Interviewer: How does a small helical binder cover greasy side chains while satisfying the exposed backbone and charges around them? That is the problem on ribosomal protein L14 from Mesostigma viride.

The target's sequence is: MIPVGAVIKVIDNTGVRWVRCLKVLDRASRDGGSVGDRIVVSVLSSKPKEKLHIQKGEVKLALIVETKKELGRINGTRISFSQNGAVLLNAQGQILGTRILYPVTHELREKKLVKILSLAPSVV

The starting binder is: SSEEEEEEEQLMRGVRIYLRILRVFIRRGEKVEFIKQVLRQAIASFADRAPEIARIFRRLLEKVERGKIEEAEREIEEKLRRLEEARERQ

Computed backbone of the complex, before any changes:
């Protein structure tokens, strides 16, 4: 759950780095947003020299694509969490950026993922 | 090595994110052009790094272009389920 007021990492290539959740769409009766919810955000930090010129303080639509897992910490147990993450949308609801940011490398270990994705070619 | 594991996790994360976006757009009945845009972005994102993954998204795009949205949705749901299960097993 991402509450109103939370700071969220933008993981696309729009130049925006951080946003603050102003409102959660689609779940008016809930206090927070989860993966798949659209939210209204304000821009907290950006690099505006790129294609979109998004400035601090602008209000944008975003889609929550990752949420931080709440994990209990126990001595001797290593627990990884993901970060709260969102991508920006335009006013029509389309994805605003052109790609998701992750390390750029040509040397990929895709075979394990392809196997996971392909093991059951049936429709089920 | 830990560098290879981090690269694999980043690749898996990217695939999960694109599939989640596609699932949301399909479930909300977004315009087909929006769904195609996301699929084209995924294809371009993986074309150099993971061409076999890019082909999976291209197959999904072909289904969407042929109007087979329900088939595309079922494939997306299944692949997301598998990726989430693999992540949990670490």

Designer: Its first helix lies across the target's I11, L63, V65, I95 and I100. The second follows a target loop, and the third and fourth meet the target helix bearing L113 and L117. Every structure and binding outcome here is predicted, and none is measured.

Interviewer: Each step alters the parent, meaning the best binder so far. Do Q37M, S45P and I53T weaken binding?

Designer: Yes, predicted binding falls sharply, and no reliable complex emerges. In the parent, Q37 hydrogen-bonds to target Q94 and the I95 backbone, which methionine's side chain cannot reproduce. Threonine offers target L113 less hydrocarbon than I53 does, and proline may distort the second helix. Any of these could be responsible.

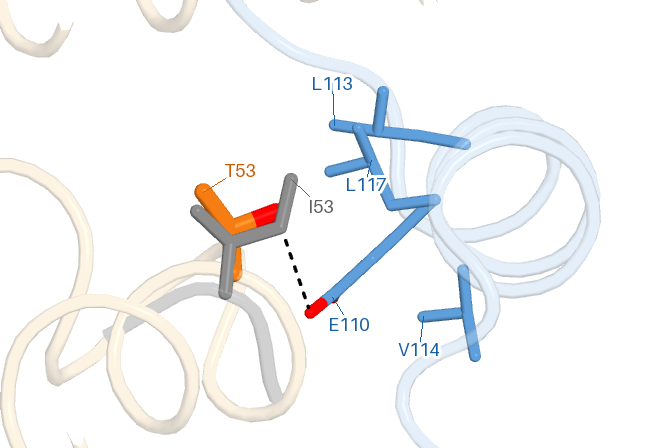
I53T near target L113 and L117, with the old side chain gray, the new one orange and target residues blue. Here and below, any dashes link polar atoms that lie close in one sampled model; the description keeps to bonds found in a majority of the models.

Interviewer: Do V24I, S45Q and A50Y disrupt association?

Designer: No, they are predicted to promote it, and this becomes the parent. I24 keeps valine's contacts with target G36 and L63. Where serine only grazes target Y102, Q45 reaches R99 and hydrogen-bonds to the I100 backbone. Y50 trades alanine's contact with target E110 for contact and a backbone hydrogen bond at L108. Longer reach plausibly helps, though the changes share the credit.

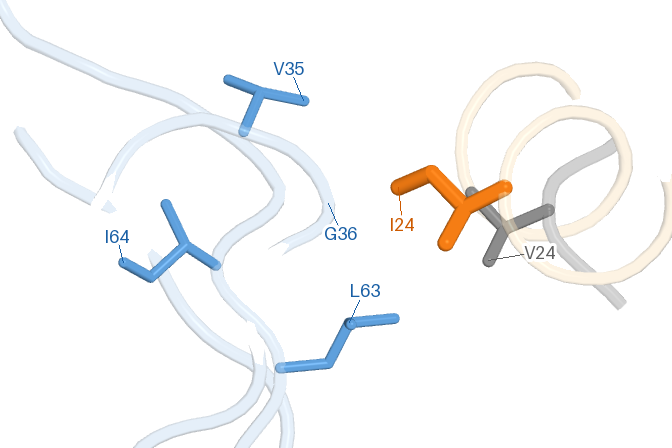
V24I beside target G36 and L63.

Interviewer: True or false: a variant with G14A, Y18H and R49E would outperform the parent.

Designer: True in the predictions, so all three carry forward. A14 puts a methyl against target I100 and Y102, where glycine hardly makes contact, and alanine generally steadies a helix. H18 stays against target I100 but loses tyrosine's backbone hydrogen bond. Position 49 is peripheral before and after, so contacts say little about its charge reversal.

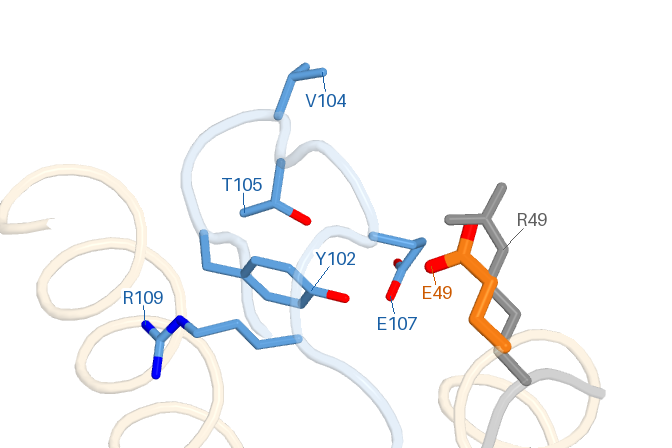
R49E near target Y102, V104 and T105.

Interviewer: Do F25Y, Q37M and E52Q weaken binding?

Designer: Yes, the predicted loss is large, with no dependable placement of the binder. F25 rests against target I95 in the parent, while E52 has no steady partner. Methionine again removes the hydrogen bond from position 37 to the target's I95 backbone, making it a suspect, though not an isolated one.

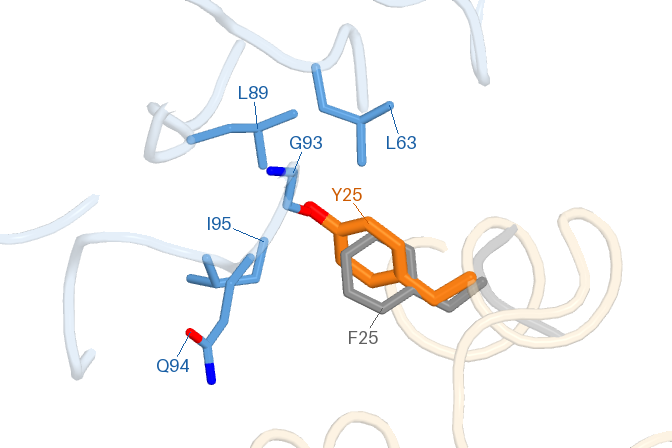
F25Y near target L63, G93 and I95, with the variant laid onto the parent's pose.

Interviewer: Do E7S, Q41N and D48E disrupt association?

Designer: No, modelled association improves, giving a new parent. Position 7 moves its contact from target T105 to L108. The shorter N41 preserves glutamine's hydrogen bond to the target's G97 backbone and its contact with T98, while position 48 remains unengaged. Elsewhere, binder K79 gains a hydrogen bond to the target's L117 backbone and binder A86 meets I116, so the benefit may be indirect.

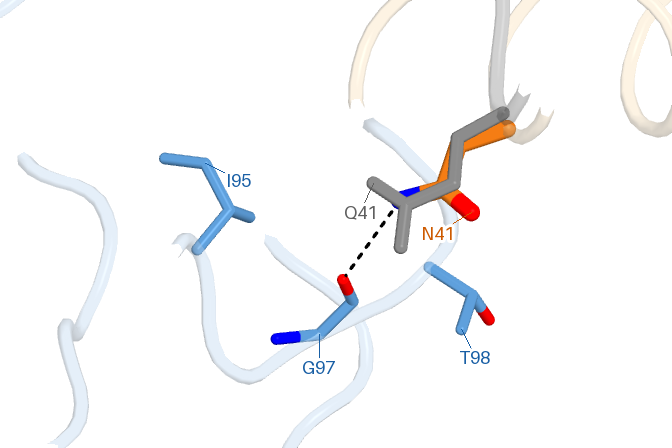
Q41N beside target G97 and T98.

Interviewer: True or false: E5V, L11Y and E49D would beat that parent.

Designer: False, the variant is predicted to fall far short. L11 nestles against target L108 and L113, whereas tyrosine meets Y102 instead. The binder shifts, and its M12, R13 and Y50 lose contacts. Positions 5 and 49 contribute little contact either way, so I suspect the larger ring fits leucine's space poorly.

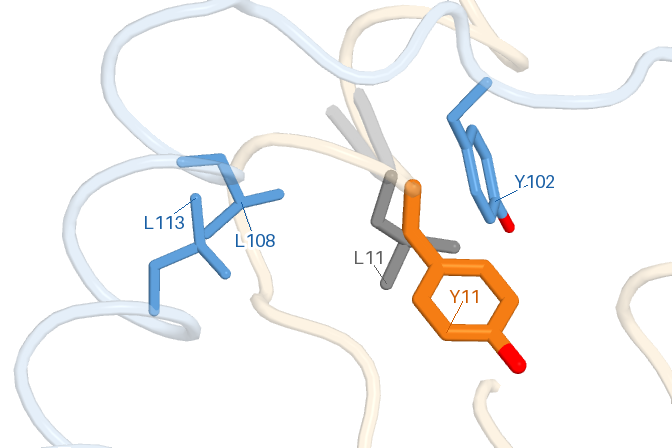
L11Y among target Y102, L108 and L113.

Interviewer: Do Q10N, F25Y and Q37R weaken binding?

Designer: Yes, the prediction is weaker. Yet N10 adds a backbone hydrogen bond at target P103, Y25 keeps I95 while adding L63 and a bond to the G93 backbone, and R37 retains the I95 bond. Meanwhile, binder I21 loses target L63, and binder F34 loses Q92 and G93. Tyrosine may be gaining partners at its neighbours' expense.

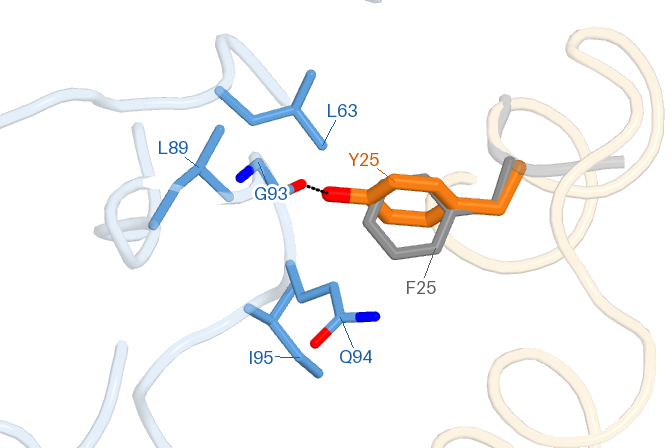
F25Y beside target L63, G93 and I95.

Interviewer: Do E8F, F46P and E49S disrupt association?

Designer: Yes, severely, according to the prediction. F8 spreads over target R109, K112, L113 and I116 but gives up glutamate's salt bridge to K112. P46 sits closer to target Y102, though proline may strain the second helix, and S49 stays marginal. The added contact apparently cannot offset the lost charge pair, the strain, or both.

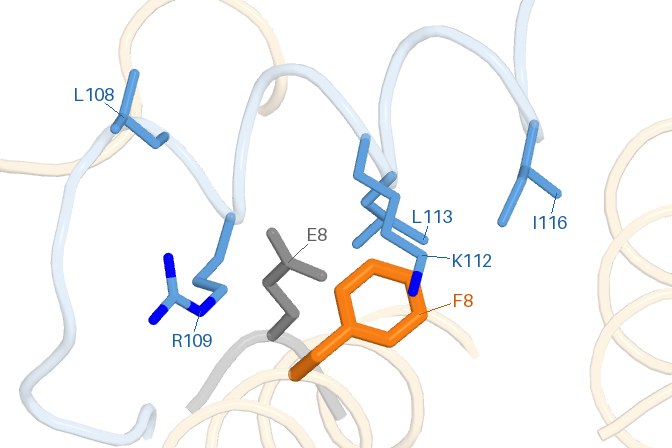
E8F among target R109, K112, L113 and I116.

Interviewer: True or false: Q10V, M12F and R28E would give a stronger binder.

Designer: False, it is expected to be much weaker. V10 adds target Y102 to its P103 contact, and F12 adds I116 to L113. E28 removes a like-charge encounter with target R38, but also sacrifices the salt bridge to D26. Binder Q37 and N41 lose their hydrogen bonds to target backbone too. Those polar losses may outweigh the extra greasy contact.

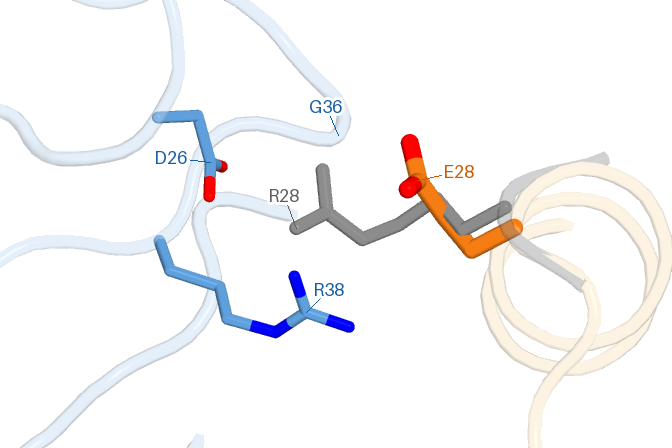
R28E near target D26 and R38.

Interviewer: Do E5I, P51Y and K79H weaken binding?

Designer: No, predicted binding looks about the same, so the parent stays. I5 only brushes target K115, Y51 loses proline's faint touch on E110, and H79 drops lysine's bond to the L117 backbone. The binder shifts, with its M12 exchanging target L113 for I116 and its Y50 picking up L113. The lysine's bond seems dispensable in this combination.

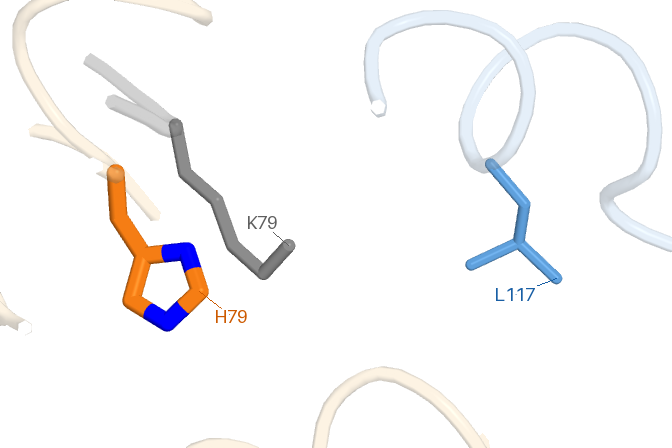
K79H near target L117.

Interviewer: Do F25G, E52F and E88D disrupt association?

Designer: Yes, computed association declines. Glycine abandons the ring's contact with target I95 and may loosen the helix. Binder F34 moves onto I95 but leaves target Q92 and G93. F52 extends glutamate's contact with target V114 to L117 and S118, evidently without compensating, while position 88 remains out of contact.

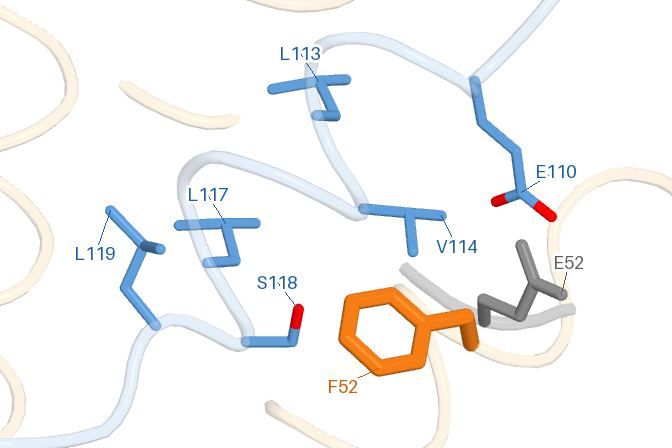
F52 from the E52F change, beside target V114, L117 and S118.

Interviewer: True or false: Q10V, A14F and R82Y would outperform the parent.

Designer: False, predicted binding is far poorer and the complex is too uncertain to read. In the parent, Q10 touches target P103 and R82 skims the region around I116. A14 lies against target I100 and Y102, so a phenyl ring there may simply be too large. Q10V has already appeared in a variant that docks.

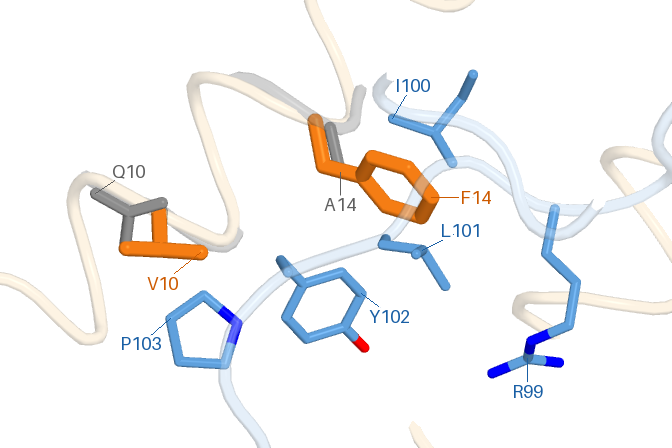
A14F and Q10V near target I100, Y102 and P103, with the variant laid onto the parent's pose.

Interviewer: Do Q10I, L11P and Q90H weaken binding?

Designer: Yes, by a wide predicted margin. The binder shifts, and position 10 moves from target P103 to R109. P11 keeps target L113 but swaps L108 for Y102, while H90 loses a faint contact with K112. Binder R13 and Y50 also lose partners. Proline lacks the backbone NH that a helix needs, making it the likeliest cause.

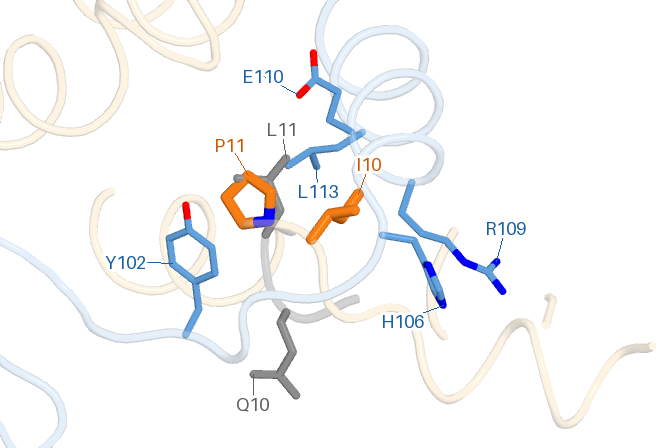
Q10I and L11P near target Y102, R109 and L113, with the parent laid onto the new pose.

Interviewer: Do E8Q, M12I and N41T disrupt association?

Designer: Yes, the model ranks it lower. Q8 still touches target K112 but cannot form a salt bridge, and I12 keeps methionine's contact with L113. T41 meets target I95 and T98 without asparagine's bond to the G97 backbone, and binder I21 loses I95. Similar size apparently does not replace specific polar chemistry.

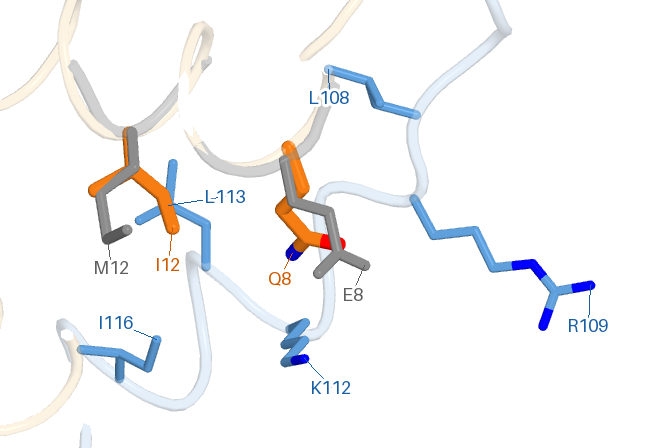
E8Q and M12I beside target K112 and L113.

Interviewer: True or false: R13P, Q37M and L83F would improve on the parent.

Designer: False, the prediction is much worse, with no trustworthy docking. Proline removes R13's salt bridge to target E66 and interrupts the first helix. Methionine again forfeits the bond to the target's I95 backbone, and phenylalanine could crowd target I116 and L117, where leucine sits. The blame cannot be separated.

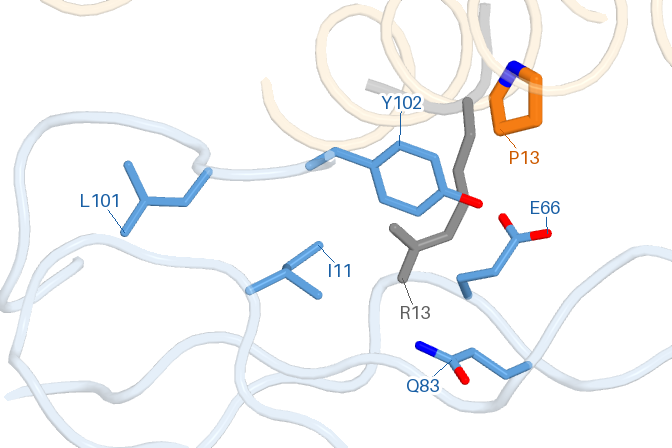
R13P near target E66.

Interviewer: Do E5A, L11R and E88D weaken binding?

Designer: Yes, the expected drop is large. Positions 5 and 88 have no steady target contact before or after. R11 leaves target L108 and L113 for Y102, and binder Y50 loses L108, as it does in the tyrosine and proline variants. A charged side chain probably suits this greasy patch poorly.

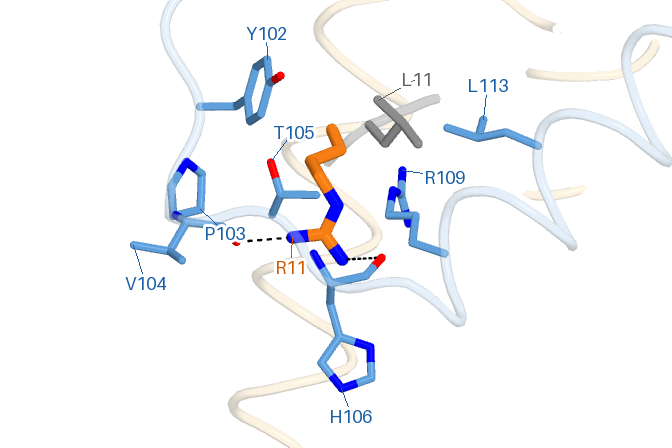
L11R near target Y102 and L113.

Interviewer: Which design comes out best overall?

Designer: The parent carrying V24I, S45Q, A50Y, G14A, Y18H, R49E, E7S, Q41N and D48E. It is predicted to bind far better than the start, with a confidently modelled interface.

Its sequence is: SSEEEESEEQLMRAVRIHLRILRIFIRRGEKVEFIKQVLRNAIAQFAEEYPEIARIFRRLLEKVERGKIEEAEREIEEKLRRLEEARERQ

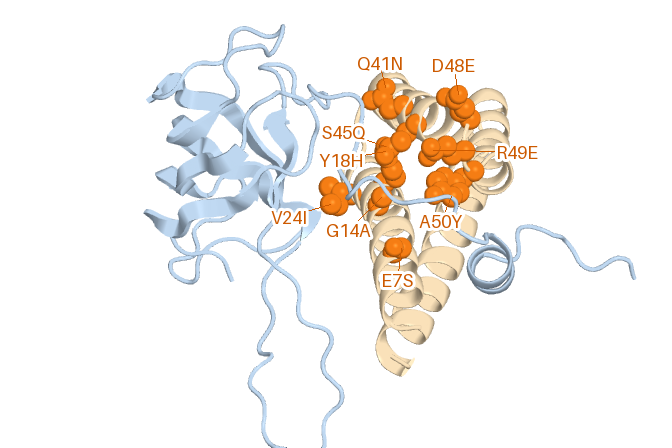
The final complex, with the target pale blue, the binder pale orange and side chains that differ from the start as orange spheres.

Interviewer: So what does this target want from a binder?

Designer: The predictions favor a hydrophobic face on the first helix: leucine at 11 against target L108 and L113, a small alanine at 14 against I100 and Y102, and binder I17, I21, I24 and F25 over the patch around target L63, V65 and I95. Binder I53, I56 and L83 cover the target helix, with Y50 reaching L108.

They also favor amides at binder positions 37, 41 and 45, bonding to the target backbone at I95, G97 and I100. Around the edge, binder E8, R13 and R28 pair with target K112, E66 and D26.

They disfavor proline in the first two helices, methionine at 37, bulk at 14, tyrosine or arginine at 11, and trading polar partners for more greasy contact. Because the changes come in groups, each preference remains an inference.